# Mutating an antibody Fv against a metal-dependent transcriptional regulator

The target, a metal-dependent transcriptional regulator from Eubacteriales (possibly one domain of it): MKLYSSGENYLKAIYILHKERGMVRSVDVATYMGVSKPSVSHAVKTLQECGVIYVDDDHYLHLTEDGRDIAEKLYERYQYFAEHLAGAGVDATVAKEEACKMEHSVSHASFQLLKEQKQNTCPFADSCQLVTESKSSTKEDN

The starting Fv: VH: EVQLQQSGPELVKPGASVKMSCKASGYTFTNHAINWVKQSHGKSLEWIGRIHILFDLLFYNQKFKGKATLTVDKSSRTAHMELRSLTSADSALYFCVRYDYTDPDQRDYWGQGTTVTVSS VL: DILLTQSPAILSVSPGERVSFSCRASQSVGTDLHWYQQRTNGSPRLVIKYASKLQSGIPSRFSGSGSGTDFTLSINSVESEDIADYYCQQRLKTEYTFGGGTKLEIK

Predicted starting complex, target first:
């Protein structure tokens, strides 16, 4: 079942659209994601039930405090993977598609550890069979 | 019918840990967060935290960070809360809760509560 | 943290009287303020959500009002089945908070 990936994609889309446009309706989400209006309606209902968005009287979509925090974490992982793939020479369209898949497959806790390791240098930089030399850092909860 | 069925009472010693369960039925488990609430002697209510099952993400009351650990088992539709380093202050009634964030047609649902007694 | 202060701690009234419960927030919660009833040995039961929205199955004698920092739950003609503890809760912020509760007694 891919429902969890779908919900994350919709929440991320709402977050991105808010950043770009300020005011977001279901039609904007449908256009942005290339999906049908019934699919968006179903996703919006699910995200409301989760308490990560609300819909105002004028039918604009808004992130709750939880929704914003979740979306920011999703977007950070997505951007990190997309930038690294593009930097390695992956085609921009392929990099975005693959970054989205990686973002859903990698927990935020694992992502933080991965990001810390890249900052401390590659453990294989000195040899083909280098033992891990990175020291443990304080991990961020949630 | 939506139900949250909690595990039975726990009698535990100071310093130990306890893990309680909340089994959900009657709805799509992943589409709703599960929250936990402590009710102490004197009947005060404190929100402990929630797990957003759809996103596999957790939010904790700062007071309970390090004390409570929230997890879910999606295959059994069961939420868990573990309390560690128990003291007499942890003796309480603990509820799992599915809040409703939408219009008035949707009520929240509370488990029956799990009593934890820490014998000193 | 948003503190919710409920007053008084105990309301003691005769059957048929009007009663009001007060909840004051330390900062604005807009209308994201909810009222619960808890009878002896029961789980909390939602009575009013979003400050003024009466819940299905709750008698029409219950009502709620307020926004921002000051909120009121009212029962316009108290009945014996209304004996309970009453709590307010805010859900505006990620960290939800409850008021300390008000006990309703019938003389």
């Amino acid at each position: 079942m891919k429902l969890y990936s779908s919900g994350e994609n919709y929440l991320k889309a709402i977050y991105i659209l808010h950043k770009e446009r300020g005011m977001v309706r279901s039609v904007d989400v449908a256009t942005y994601m290339g999906v049908s209006k019934p699919s968006v309606s179903h996703a919006v209902k699910t995200l409301q039930e989760c308490g990560v968005i609300y819909v105002d009287d004028d039918h604009y979509l808004h992130l709750t405090e939880d929704g914003r925090d979740i979306a920011e974490k999703l977007y950070e992982r997505y951007q990190y993977f997309a930038e690294h793939l593009a930097g390695a020479g992956v085609d921009a369209t392929v990099a975005k598609e693959e970054a989205c898949k990686m973002e859903h497959s990698v927990s935020h806790a694992s992502f933080q550890l991965l990001k810390e390791q890249k900052q401390n240098t590659c453990p294989f930089a000195d040899s083909c069979q280098l033992v891990t030399e990175s020291k443990s850092s304080t991990k961020e909860d949630n | 019918e939506v139900q949250l069925q909690q595990s039975g009472p726990e009698l535990v010693k100071p310093g130990a840990s306890v893990k309680m369960s909340c089994k959900a039925s009657g709805y799509t488990f992943t589409n709703h967060a599960i929250n936990w609430v402590k009710q102490s002697h004197g009947k005060s209510l404190e929100w402990i935290g929630r797990i957003h099952i759809l996103f596999d993400l957790l939010f904790y009351n700062q007071k309970f960070k390090g004390k409570a650990t929230l997890t879910v088992d999606k295959s059994s539709r069961t939420a868990h809360m573990e309390l560690r380093s128990l003291t007499s202050a942890d003796s309480a009634l603990y509820f799992c809760v599915r809040y409703d964030y939408t219009d008035p047609d949707q009520r929240d649902y509370w488990g029956q509560g799990t009593t934890v007694t820490v014998s000193s | 943290d948003i503190l919710l202060t409920q007053s008084p701690a105990i309301l003691s009234v005769s059957p048929g009287e009007r009663v009001s419960f007060s909840c004051r927030a330390s900062q604005s919660v807009g209308t994201d303020l909810h009222w619960y009833q808890q009878r002896t040995n029961g789980s909390p039961r939602l009575v009013i959500k979003y400050a003024s929205k009466l819940q299905s199955g709750i008698p029409s004698r219950f009502s709620g009002s307020g926004s921002g920092t000051d909120f009121t739950l009212s029962i316009n003609s108290v009945e014996s089945e209304d004996i309970a503890d009453y709590y307010c809760q805010q859900r505006l912020k990620t960290e939800y908070t409850f008021g300390g509760g008000t006990k309703l007694e019938i003389k």

Binder residues are marked HC (heavy chain) or LC (light chain), and unmarked residues are the target's. Numbering is sequential along each chain.

The site was mostly helical. Leu11, Leu47, Cys50, Ile70 and the loop residue Val52 formed a nonpolar patch, with Tyr4 and Glu49 nearby, while Glu65, Asp66 and Asp69 formed an acidic one. Each trial mutated the best design so far, called the parent. All structures and changes in binding were computed, not measured.

## Trial 1

With LC K93R + T94R, the binder was predicted to hold the target about as firmly as before. In CDR-L3, LC Arg93 added a salt bridge to Glu65. LC Arg94 traded threonine's side-chain hydrogen bonds for salt bridges to Asp66 and Asp69. Arginine complements these acids, but the cost of desolvating charges may have offset the gain. The parent stayed.

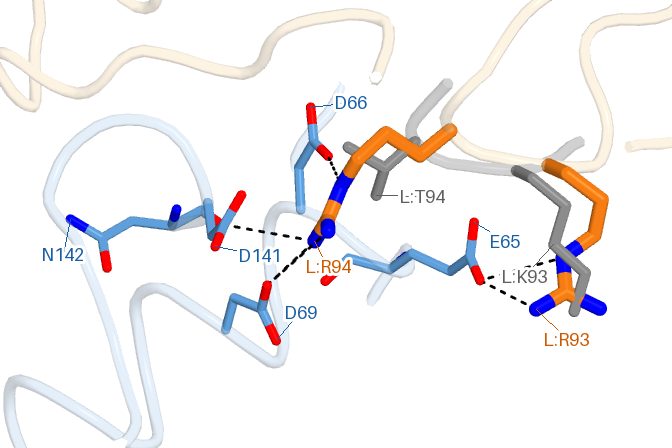
LC K93R + T94R near Glu65, Asp66 and Asp69, with old side chains gray, new ones orange and target residues blue. Each close-up shows one of several predicted models, with close polar atoms joined by dashes; the text follows the consensus of the predictions, so the two can differ.

## Trial 2

HC H52N + L58T was expected to finish behind the parent. In CDR-H2, HC His52 had hydrogen-bonded to Asp66 and rested against Ile70. Asparagine gave up both for a hydrogen bond to the Cys50 backbone, probably a poor exchange. HC position 58 made no steady contact either way. Neither mutation was kept.

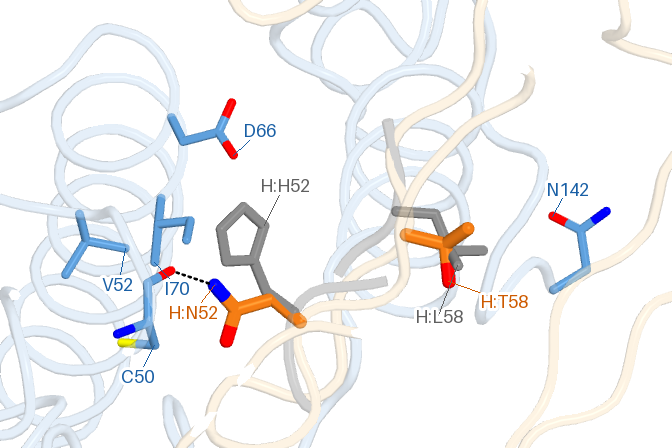
HC H52N + L58T with Cys50, Val52, Asp66 and Ile70.

## Trial 3

For HC F55I + LC K93R, the predicted effect on binding was strongly unfavorable. The variant could not be placed reliably, so its contacts were unknown. HC Phe55, in CDR-H2, had nestled among Glu8, Leu11, Leu47, Val52 and Ile70, a space that isoleucine may fill poorly. LC K93R had been tolerated in trial 1, making the lost ring the likelier cause.

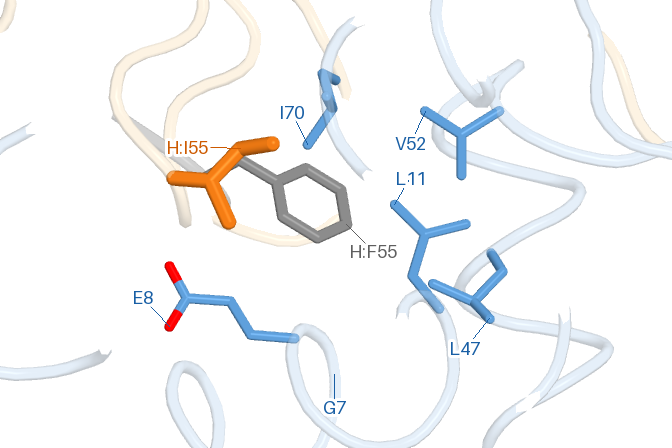
HC F55I laid onto the parent's pose, with Glu8, Leu11, Leu47, Val52 and Ile70.

## Trial 4

With HC A33G + Y101W, the modelled hold on the target was far weaker, and no trustworthy pose emerged. HC Ala33 in CDR-H1 had grazed Cys50, while HC Tyr101 in CDR-H3 had lain against Cys50 and Gly51. Glycine may have loosened its loop, or tryptophan may have been too bulky.

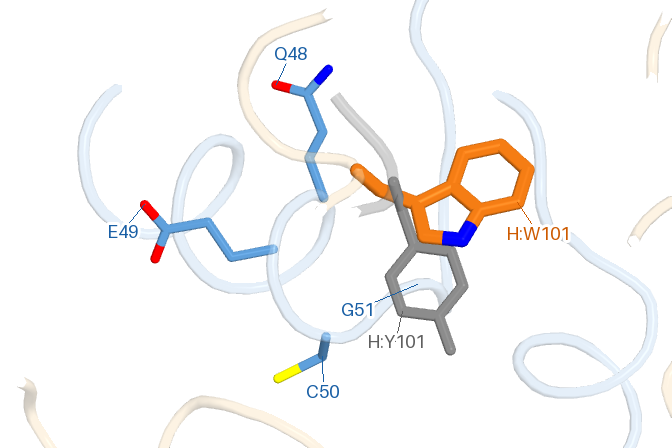
HC Y101W laid onto the parent's pose, with Glu49, Cys50 and Gly51.

## Trial 5

If tested, HC N31L + Y101M would be expected to trail the parent by a wide margin. In CDR-H1, HC Asn31 had only brushed Leu3, Thr46, Glu49 and Cys50, and leucine settled against Leu3. HC Met101 retained Gly51 but lost Cys50. A flexible chain may cover this surface less well than a flat ring, though either mutation could have been responsible.

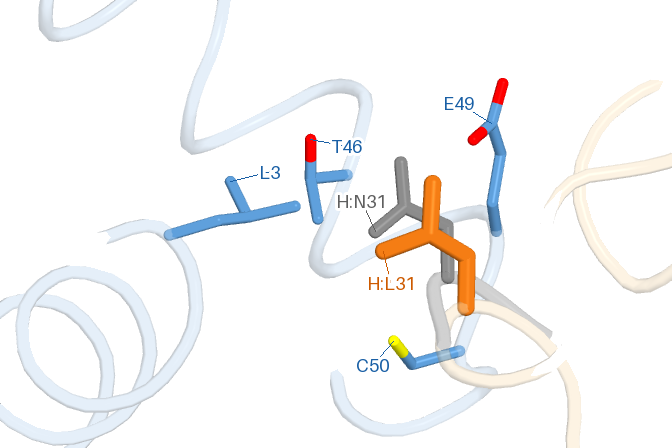
HC N31L with Leu3, Thr46, Glu49 and Cys50.

## Trial 6

The computed verdict on HC N31K + F55L was strongly unfavorable, and the binder's placement was uncertain. Leucine preserved the hydrophobicity of HC Phe55 but not its broad, flat face, which may matter beside Leu11 and Val52. The new charge at HC position 31 could also have contributed.

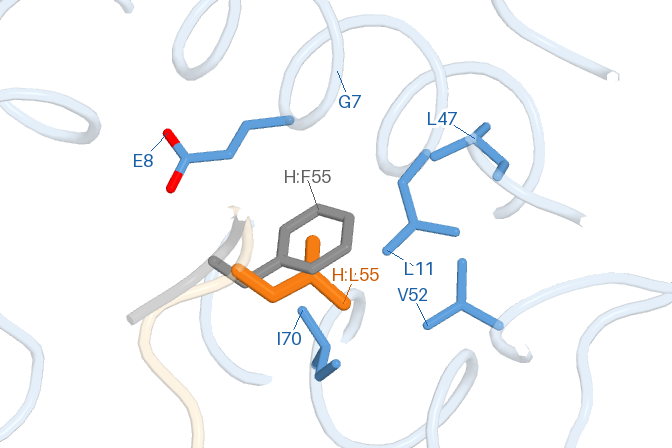
HC F55L laid onto the parent's pose, with Leu11, Leu47, Val52 and Ile70.

## Trial 7

With HC R50K + L57V, both in CDR-H2, the predicted grip was about as firm as the parent's. HC Lys50 preserved the salt bridge to Asp66 and added Asp69, while HC Val57 met Lys73 instead of Ile70. The pose shifted: HC Asn31 engaged Glu49 and Cys50, but HC His32 left Glu49, HC Phe59 left Asp66, and HC His52 lost its hydrogen bond. Gains and losses apparently balanced, and the parent stayed.

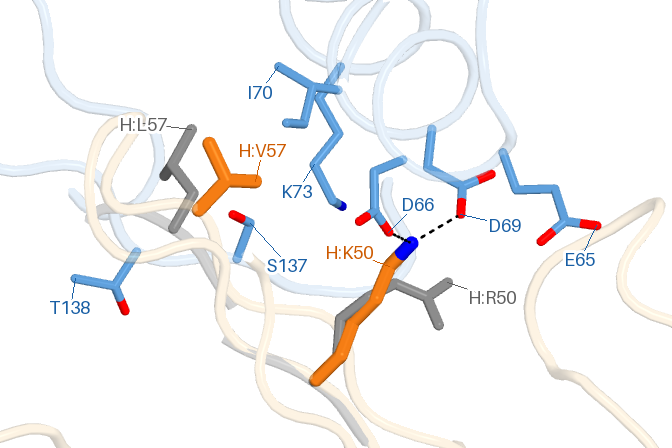
HC R50K + L57V, with the old binder laid onto the new pose near Asp66, Asp69, Ile70 and Lys73.

## Trial 8

HC N31Q + LC K93G was predicted to fall far behind the parent and yielded no dependable pose. Glutamine lengthened a side chain that had touched the target only lightly. Glycine removed the one lying against Glu65 and may have made CDR-L3 more flexible. Those modest contacts did not explain so large a drop.

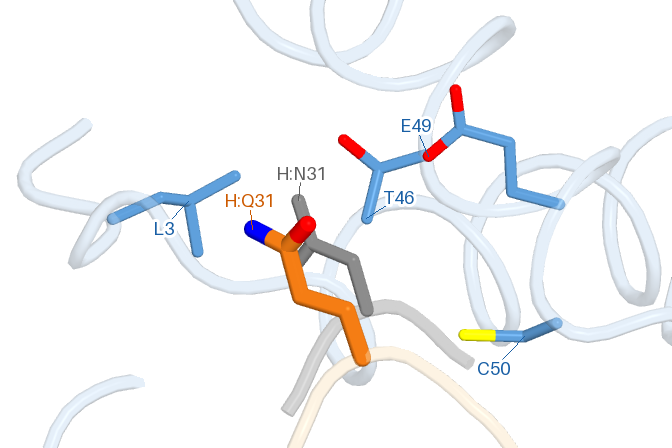
HC N31Q with Leu3, Thr46, Glu49 and Cys50.

## Trial 9

For HC N31R + L58R, the computed call was roughly neutral. HC Arg31 hydrogen-bonded to His42, leaned on Thr46 and made a backbone hydrogen bond with Cys50. HC Arg58 found no steady partner. Position 31 could therefore accommodate a long side chain, but the added contacts brought no clear advantage, and the parent stayed.

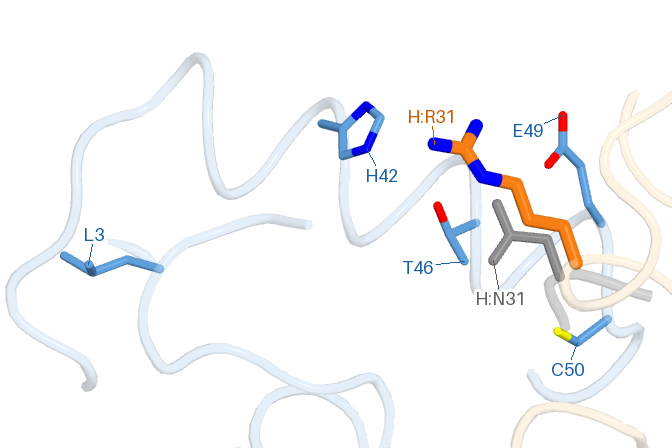
HC N31R with His42, Thr46, Glu49 and Cys50.

## Trial 10

With HC A33S + L54V, the binder was predicted to hold far less firmly, and its pose was unresolved. HC Leu54 in CDR-H2 had spanned Tyr4 and Cys50, which the shorter valine may not manage. Serine also put a polar hydroxyl where HC Ala33 had skimmed Cys50.

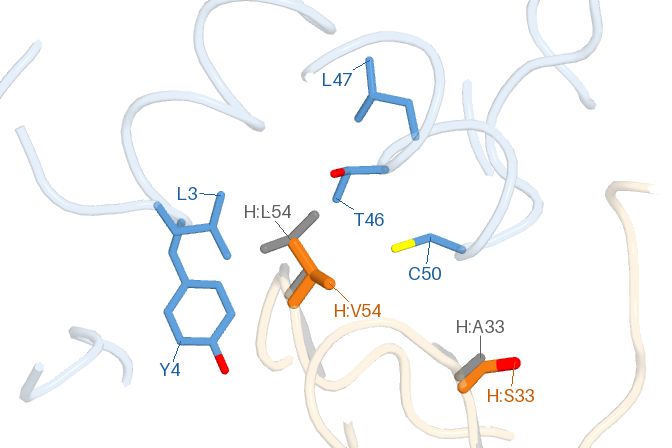
HC A33S + L54V with Tyr4, Leu47 and Cys50.

## Trial 11

In a test, HC H52V + LC T94N would be expected to come out far behind the parent. HC Val52 could not hydrogen-bond to Asp66 and made only glancing contacts. LC Asn94 kept the backbone hydrogen bond to Glu65 but lost threonine's other bonds to Glu65 and Asp66. HC Phe59 also slipped off Ile70. Taking hydrogen-bond partners away from Asp66 on both chains plausibly drove the decline.

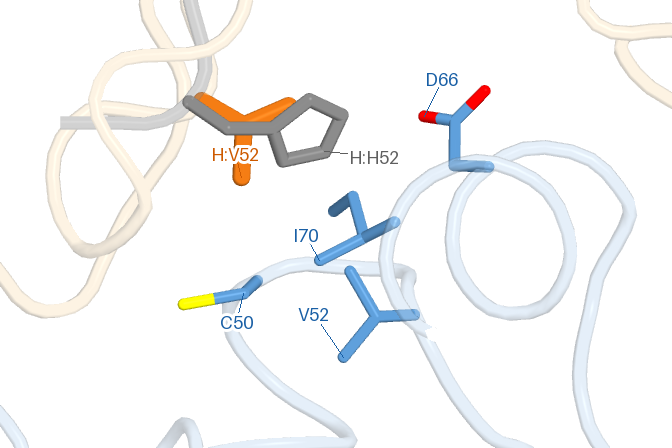
HC H52V with Cys50, Val52, Asp66 and Ile70.

## Trial 12

HC F55V + Y101F received a strongly unfavorable prediction, with no credible placement. Valine offered much less surface than HC Phe55 to the nonpolar patch, whereas HC Phe101 lacked only tyrosine's hydroxyl. Together with trials 3 and 6, this suggested a need for the ring at HC position 55, although that position was never mutated alone.

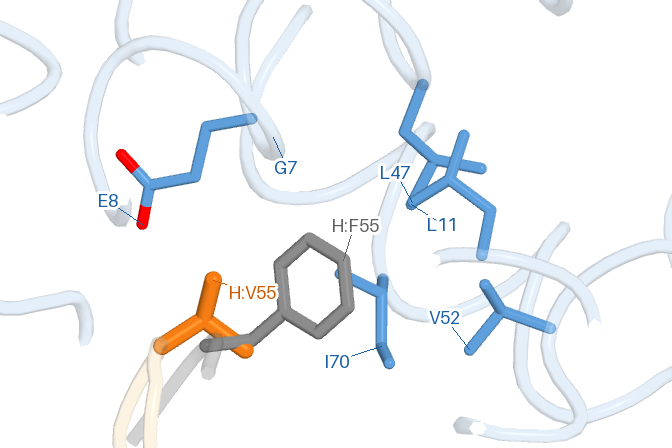
HC F55V laid onto the parent's pose, with Leu11, Leu47, Val52 and Ile70.

## Trial 13

With HC H32Y + LC L92K, the modelled hold was essentially unchanged. In CDR-H1, tyrosine rested on Glu49 as histidine had, so either ring seemed adequate, and HC Asn31 also met Glu49. LC position 92, in CDR-L3, had no lasting contact before or after. The parent stayed.

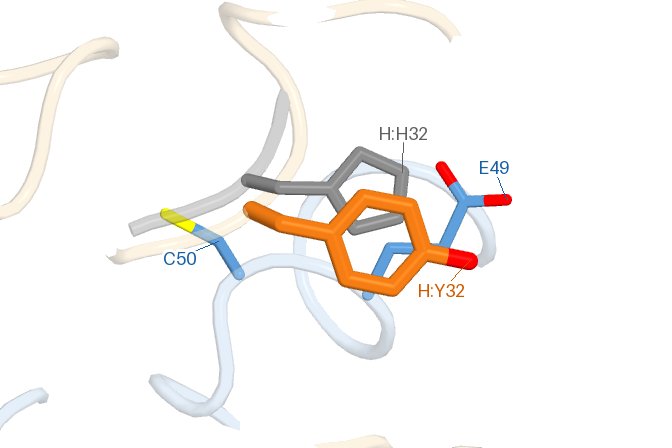
HC H32Y with Glu49 and Cys50.

## Trial 14

HC L54M + LC T94R was expected to come out ahead of the parent. HC Met54 stayed against Cys50, though it lost Tyr4 in this model. LC Arg94 kept the backbone hydrogen bond to Glu65 and formed salt bridges with Asp66 and Asp69. The same bridges had brought no net gain in trial 1, so methionine's adaptable chain may have helped, or LC K93R may have masked a benefit. Both mutations entered the new parent.

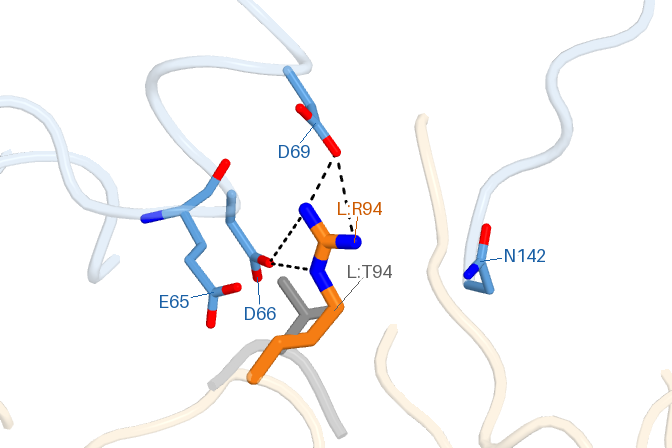
LC T94R with Glu65, Asp66 and Asp69.

## Trial 15

For HC A33P + L57I, the predicted effect on binding was favorable. HC Pro33 sat firmly against Cys50, which alanine had only grazed, and may have stiffened CDR-H1. HC Leu57 had touched Ile70 and Lys73 in this parent, and isoleucine retained only Ile70. Better nonpolar fit could explain the gain, but neither mutation was isolated. Both were kept.

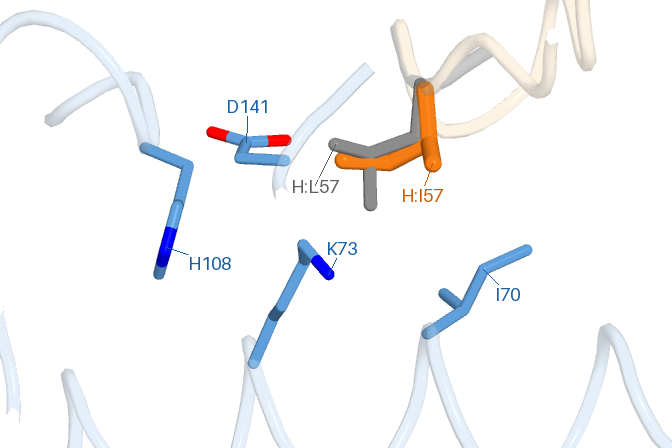
HC L57I with Ile70 and Lys73.

## The resulting design

The best design carried HC A33P + L54M + L57I + LC T94R: VH: EVQLQQSGPELVKPGASVKMSCKASGYTFTNHPINWVKQSHGKSLEWIGRIHIMFDILFYNQKFKGKATLTVDKSSRTAHMELRSLTSADSALYFCVRYDYTDPDQRDYWGQGTTVTVSS VL: DILLTQSPAILSVSPGERVSFSCRASQSVGTDLHWYQQRTNGSPRLVIKYASKLQSGIPSRFSGSGSGTDFTLSINSVESEDIADYYCQQRLKREYTFGGGTKLEIK

It was predicted to bind far better than the start, with a confidently modelled interface. HC Met54 now touched both Tyr4 and Cys50. HC Asn31 hydrogen-bonded to Glu49 and the Cys50 backbone, and the framework residue HC Lys74 to Tyr4.

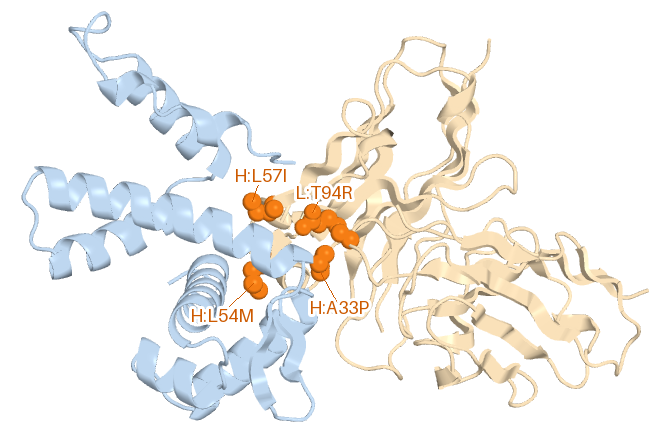
The final complex, with the target pale blue, the binder pale orange and the mutated side chains as orange spheres.

## What this target wants

The predictions favored a nonpolar core: phenylalanine at HC 55 against Leu11, Val52 and Ile70, with isoleucine at HC 57 and phenylalanine at HC 59 also covering Ile70. Around Cys50, they favored proline at HC 33, methionine at HC 54 and tyrosine at HC 101.

For the acidic patch, they favored positive charge at HC 50 and LC 94, with histidine at HC 52 donating a hydrogen bond to Asp66. Further positive charge at HC 31, HC 58, LC 92 or LC 93 showed no clear benefit.

Since mutations came in pairs, the cautions are inferences. The predictions argued against aliphatic replacements for HC Phe55, shortening HC 54, replacing HC His52 or HC Tyr101, and placing glycine at HC 33 or LC 93.